# Reading a minibinder interface, mutation by mutation

The target is a Bacteroidota protein containing an RNA polymerase sigma-70 region 4 domain.

Target sequence: MSLPGEQIVAAYREGLSVGEIASAFGVTPGRVHRILEQAGLRSRDEEKQAKEEERRKTRQRIMSMARKGFRTITISRMIGMAHADVRRTVSAAYIVSRDHTGAEVLIPRHEKNRIERPRKENFRSS

The site lies mainly on the target's helices and loops from Lys57 to Gly80, a stretch with both hydrophobic and positively charged side chains. The binder is a 63-residue miniprotein.

Starting binder: PRAPGRNPGEGLSRADLRELAEMAVEDGRDPALLFAALREEDTEAEYRRMAPILREIFRELAQ

Backbone model:
């Protein structure tokens, strides 16, 4: 008879968090997650973590394109994200500015953010 | 002419194109979106150079 597992599922259904359940039953949160998974449940914490991972992955894609010198509007079109949100994301690592020709430039806030293939400045004769 | 994205001799390398293609495949994105992004960012001459390279990379990744 697996009373702890059934009690853990019942506690979760009553609204207790995984952390609260782990503390109350003297088990690790990982064990609580496995018990819930075996009962066919996905915890609220797991949903939050999945959303955070997706945001991190999207951020990494944006930064990879920025490091290759893509303009923020082009990144927006490629990723399918609003231009303002792309600029906000890029701003964590770059200052979004314009050169003397009006072309967008990304100025790294730190050396580690150096653009691998910086765009050439436009000249009036071109 | 369109605004220049990169120097003609300093366009994206094969390694850069592969990194972008791998990102697109991992995310399940239509390869056409990456071709369109390159066309937006580069001169026609740079795009003509890069496009066949990128097509080859996508064929390799599809194997």
């Amino acid at each position: 008879m697996s009373l702890p597992g059934e009690q853990i599922v019942a506690a979760y259904r009553e609204g207790l968090s995984v952390g609260e359940i782990a503390s109350a039953f003297g088990v690790t949160p990982g064990r609580v997650h496995r018990i819930l998974e075996q009962a066919g449940l996905r915890s609220r914490d797991e949903e939050k973590q999945a959303k955070e991972e997706e945001r991190r992955k999207t951020r990494q894609r944006i930064m990879s394109m920025a490091r290759k010198g893509f303009r923020t509007i082009t990144i927006s079109r490629m990723i399918g994200m609003a231009h303002a949100d792309v600029r906000r994301t890029v701003s964590a690592a770059y200052i979004v500015s314009r050169d003397h020709t009006g072309a967008e430039v990304l100025i790294p806030r730190h050396e580690k953010n150096r653009i691998e293939r910086p765009r050439k400045e436009n000249f009036r004769s071109s | 002419p369109r605004a220049p994205g990169r120097n003609p001799g300093e366009g994206l390398s094969r390694a850069d194109l592969r990194e972008l293609a791998e990102m697109a495949v991992e995310d399940g994105r239509d390869p056409a979106l990456l071709f369109a992004a390159l066309r937006e960012e580069d001169t026609e001459a740079e795009y003509r150079r890069m496009a066949p390279i990128l097509r080859e990379i996508f064929r390799e990744l599809a194997q």

All structures and binding outcomes here come from computation, not experiment. Each variant is compared with the reference, the best design so far, which is initially the starting binder.

## L20V

Q: Leu20, in the binder's first helix, packs against target Lys68 and Phe70. If L20V were made, would binding suffer?

A: Yes, predicted binding would suffer badly, and no reliable pose emerges. Valine is shorter and less suited to helices, so it probably cannot fill leucine's place.

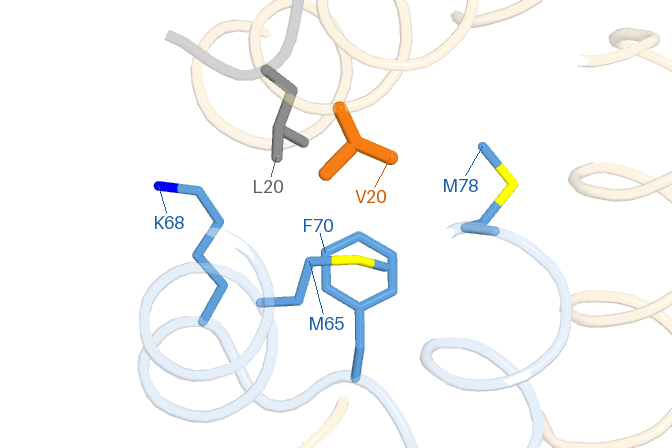
L20V beside target Met65, Lys68, Phe70 and Met78, with the old side chain gray, the new one orange and target residues blue. Throughout, dashed lines are the polar contacts of just the one model drawn; the discussion ignores those that don't recur across predictions.

## E40Q

Q: Glu40, in the binder's second helix, forms a salt bridge with target Arg77. Does E40Q weaken or strengthen the association?

A: Neither, in the prediction. Gln40 hydrogen-bonds to the same arginine, and binder Arg29 gains a hydrogen bond to the backbone of target Met78. The negative charge seems dispensable.

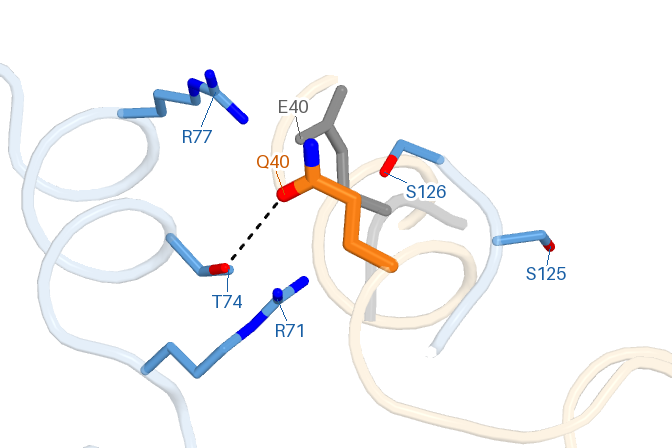
E40Q with target Arg71, Thr74 and Arg77.

## L38M

Q: Binder Leu38, also in the second helix, rests on target Phe70. What would you expect from L38M?

A: Expect much weaker binding, as modelled, with no trustworthy placement of the binder. Methionine is hydrophobic too, so the ring may need leucine's compact, branched shape.

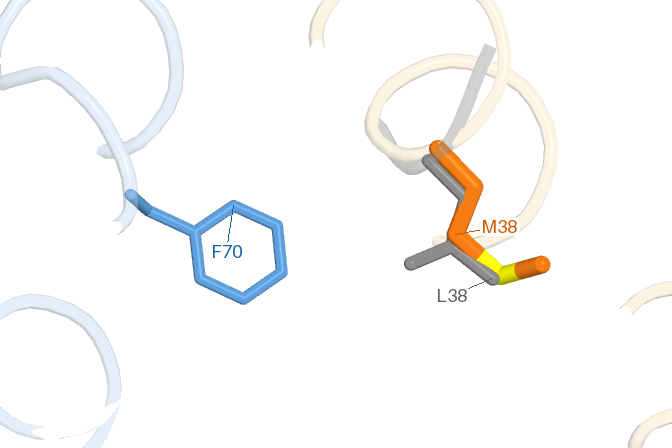
L38M with target Phe70.

## D16E

Q: Asp16, in the binder's first helix, packs and forms a salt bridge with target Lys68, while lying near the like charge of target Glu116. Would D16E hurt binding?

A: Yes, severely, according to the model, which cannot place this variant with confidence. The charge is unchanged, so the extra carbon probably puts the carboxylate in a poorer position.

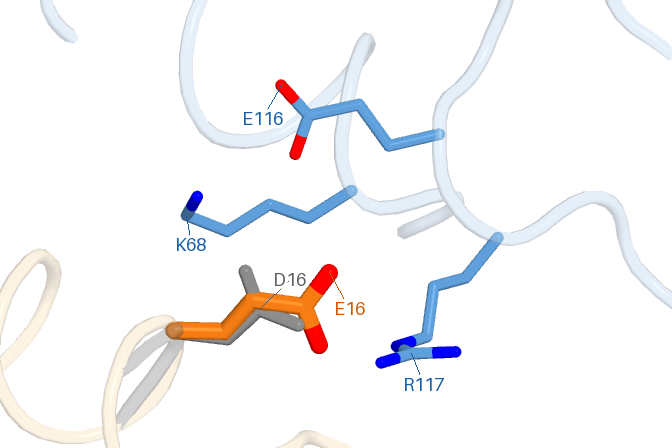
D16E with target Lys68, Glu116 and Arg117.

## L12Q

Q: Leu12, in a binder loop, lies against target Lys68 and Phe70. Does L12Q weaken or strengthen the association?

A: It greatly weakens the predicted association, leaving the pose uncertain. A polar amide is likely a poor partner for an aromatic ring and a lysine's hydrocarbon stem.

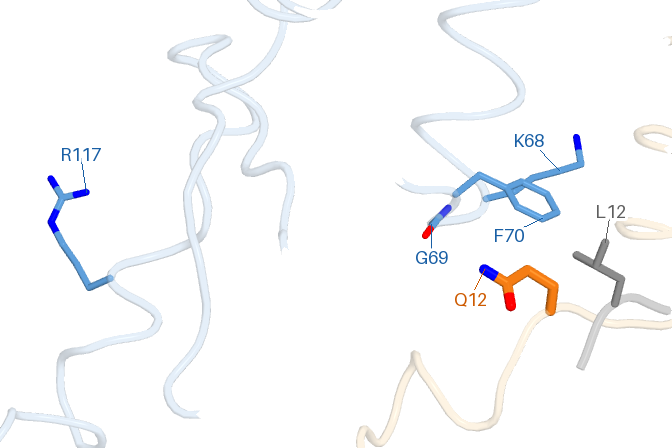
L12Q with target Lys68, Gly69 and Phe70.

## N7S

Q: Binder loop residue Asn7 only grazes target Lys120. What would you expect from N7S?

A: Expect roughly unchanged binding in the model. Ser7 makes no lasting target contact. Hydrogen bonds appear from the backbone of binder Asp42 to target Lys120, and from binder Arg29 to the target's Met78 backbone, without net benefit. Position 7 seems peripheral.

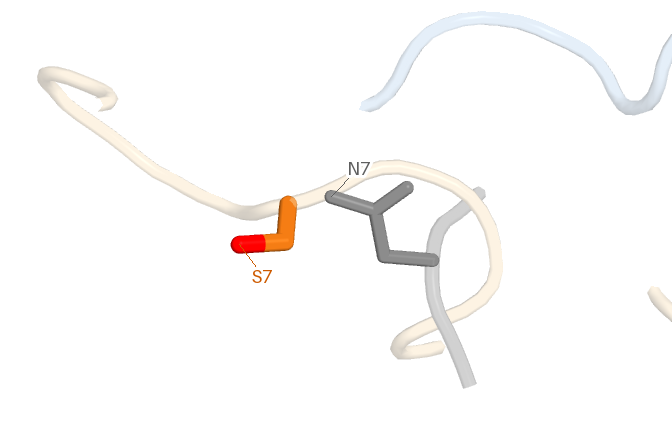
Close-up of N7S, with no target residue near enough to be drawn.

## E19W

Q: Glu19, in the binder's first helix, hydrogen-bonds to target Ser64 and forms a salt bridge with target Lys68. If E19W were made, would binding suffer?

A: Yes, the computed loss is large, and no dependable pose is found. Tryptophan cannot replace the carboxylate's interactions, and its bulk may add to the trouble.

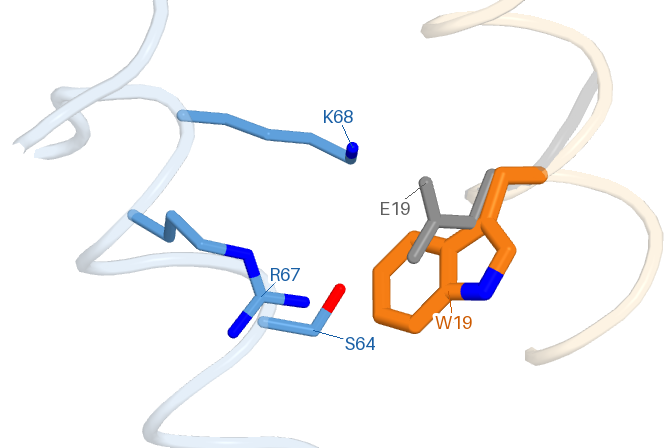
E19W with target Ser64, Arg67 and Lys68.

## L12K

Q: Return to binder Leu12, which packs on target Lys68 and Phe70. Does L12K weaken or strengthen the association?

A: It is predicted to weaken it, though less than glutamine does. Lys12 still packs on both residues and hydrogen-bonds to the target's Lys68 backbone, but the pose shifts. Its long stem may partly imitate leucine while bringing unwelcome positive charge to a basic surface.

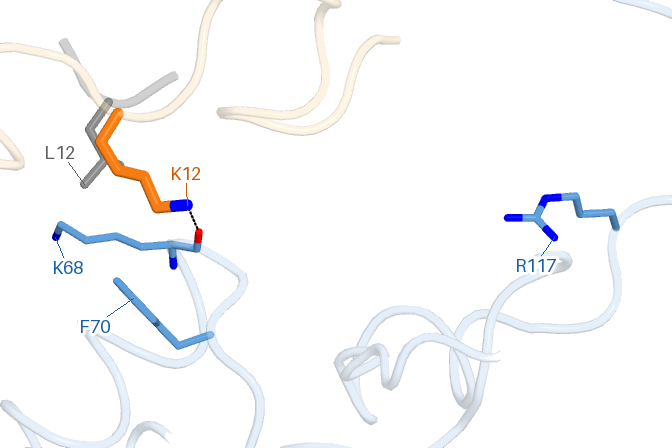
L12K with target Lys68, Phe70 and Arg117.

## L33M

Q: Leu33, in the binder's second helix, just brushes target Met78. What would you expect from L33M?

A: Expect weaker binding, by the calculation. The pose moves, and Met33 lightly touches target Arg77 and Met78. Such faint contacts do not explain the loss; leucine may help support the binder's own fold.

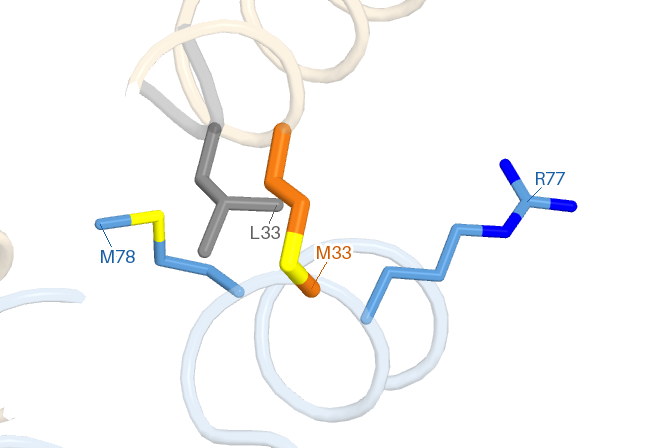
L33M with target Arg77 and Met78.

## L12I

Q: Isoleucine is an isomer of leucine. If L12I replaced the binder side chain that sits on target Lys68 and Phe70, would binding suffer?

A: Yes, modelled binding would suffer. The binder shifts, and Ile12 packs on target Gly69 and Phe70. Binder Leu17 and Leu20 gain hydrophobic contacts, but Leu20 leaves target Lys68, and binder Glu19 loses its hydrogen bond to target Ser64. Shape apparently matters here as well as hydrophobicity.

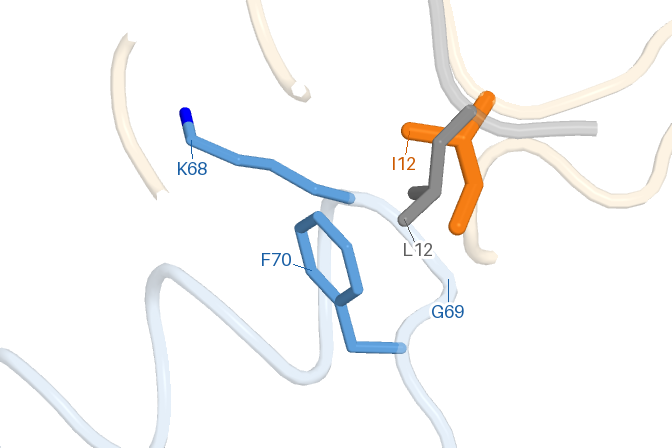
L12I with target Lys68, Gly69 and Phe70.

## E40D

Q: Binder Glu40 pairs with target Arg77. Does the shorter acid of E40D weaken or strengthen the association?

A: It does neither, as computed. Asp40 loses the salt bridge and only skims target Arg71. Together with E40Q, this suggests that the bridge contributes little.

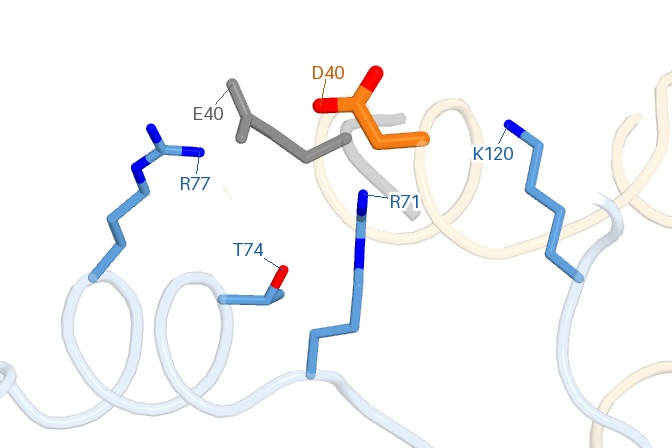
E40D with target Arg71, Thr74 and Arg77.

## E19L

Q: Binder Glu19 makes polar contacts with target Ser64 and Lys68. What would you expect from E19L?

A: Expect far weaker predicted binding, with no convincing pose. Leucine is much smaller than tryptophan yet also fares badly, which points to the missing carboxylate as the shared cause.

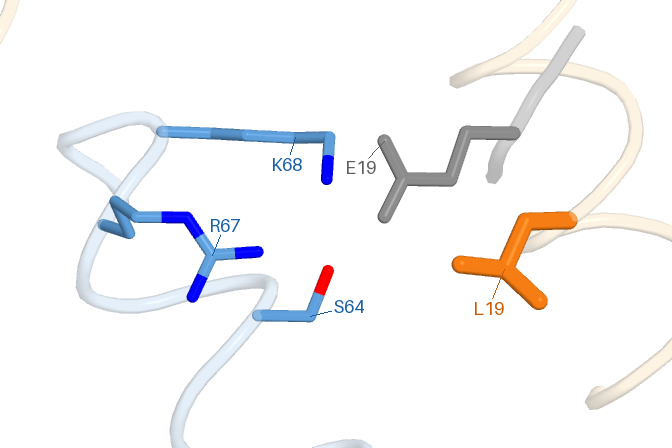
E19L with target Ser64, Arg67 and Lys68.

## L33R

Q: Binder Leu33 has only a glancing contact with target Met78. If L33R were made, would binding suffer?

A: Yes, the model predicts a steep drop and cannot settle on a pose. As with methionine, losing leucine may disturb the binder's packing, and arginine could also be repelled by target Arg77.

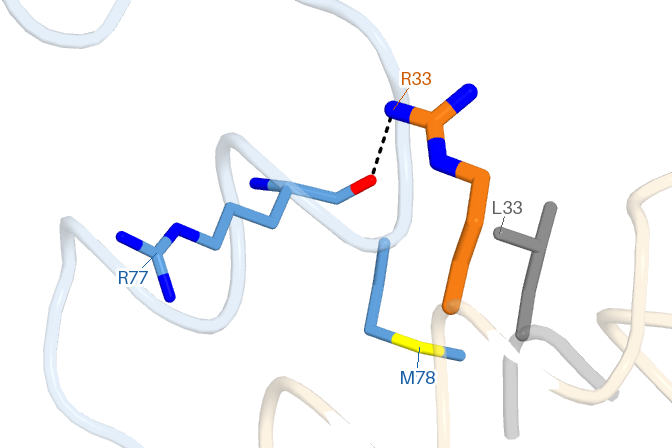
L33R with target Arg77 and Met78.

## A3R

Q: Ala3, in the binder's N-terminal loop, has no consistent contact with the target. Does A3R weaken or strengthen the association?

A: It strengthens the predicted association, and this variant becomes the reference. Arg3 packs on target Gly69, and the pose shifts. Binder Asp16 is no longer close to target Glu116, and binder Arg29 hydrogen-bonds to the target's Met78 backbone. Both of those changes also accompany L12K, so arginine's longer reach is a likelier explanation.

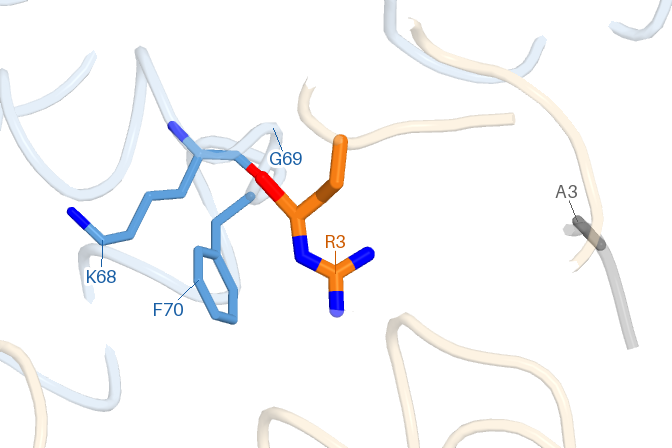
A3R with target Lys68, Gly69 and Phe70.

## E19L on the A3R background

Q: In the new reference, binder Glu19 still engages target Ser64 and Lys68. What would you expect from E19L now?

A: Expect much weaker binding again in the prediction, with no secure placement. Arg3 apparently cannot make up for the lost polar contacts.

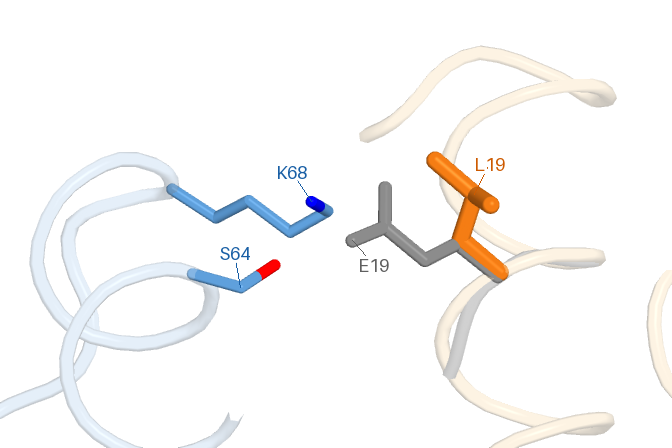
E19L with target Ser64 and Lys68.

## A37L

Q: Ala37, in the binder's second helix, scarcely reaches target Phe70 and Thr74. If A37L were added to the reference, would binding suffer?

A: No, predicted binding would improve, and the reference now carries both A3R and A37L. Leu37 packs against target Thr74, Arg77 and Met78, while binder Leu20 gains contact with target Met65. Leucine probably fills space that alanine leaves empty.

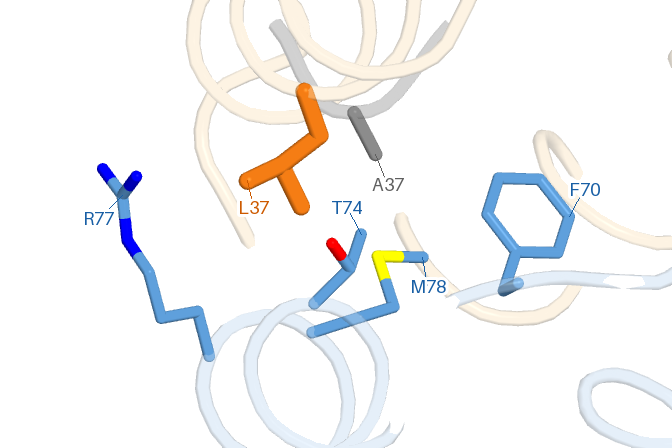
A37L with target Phe70, Thr74, Arg77 and Met78.

## R6I

Q: Binder loop residue Arg6 hydrogen-bonds to the backbone of target Lys68. Does R6I weaken or strengthen the association?

A: Neither, according to the model, so Arg6 stays. Ile6 makes only slight contact with that lysine, suggesting that the hydrogen bond is not essential.

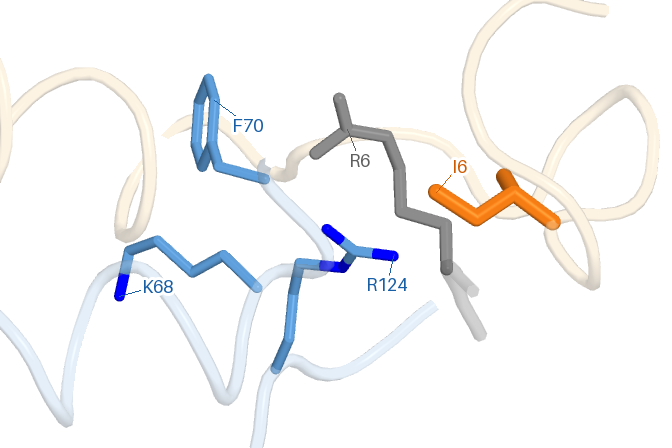
R6I with target Lys68, Phe70 and Arg124.

## The resulting design

The best design carries A3R and A37L. It is predicted to bind far better than the start, with a confidently modelled interface. In that model, binder Pro4 packs on target Val105, but Arg3 is not among the main contacts, so the reason for its benefit remains uncertain.

Final binder: PRRPGRNPGEGLSRADLRELAEMAVEDGRDPALLFALLREEDTEAEYRRMAPILREIFRELAQ

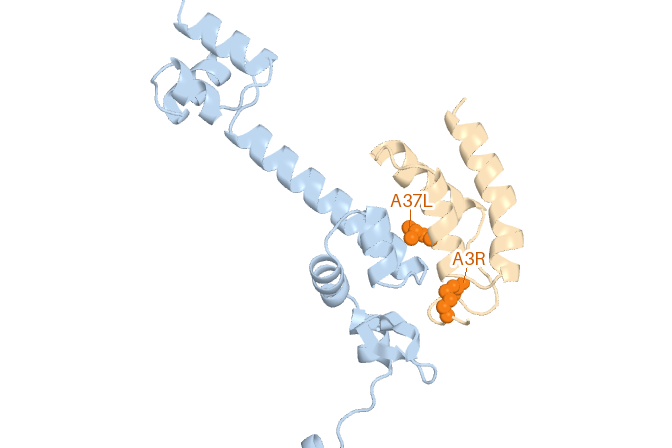
The final complex, with the target pale blue, the binder pale orange and the side chains of A3R and A37L as orange spheres.

## What this target wants from a binder

The predictions favor closely fitted leucines on the target's hydrophobic patch: binder positions 12, 20 and 38 around Phe70, and 37 against Thr74, Arg77 and Met78. They also favor aspartate at binder position 16 and glutamate at 19, both paired with target Lys68, along with leucine at 33 and arginine at 3.

Binder Met23, Glu26, Asp27, Arg29, Leu34 and Glu41 also make modelled contacts, but their importance is untested. Binder positions 6, 7 and 40 tolerate the substitutions tried.

The predictions argue against removing the acid at binder position 19, lengthening the one at 16, or putting polar or charged side chains at 12 and 33. Even conservative replacements of the fitted leucines are disfavored, whereas enlarging an alanine that falls short of the hydrophobic surface, as at 37, is predicted to help.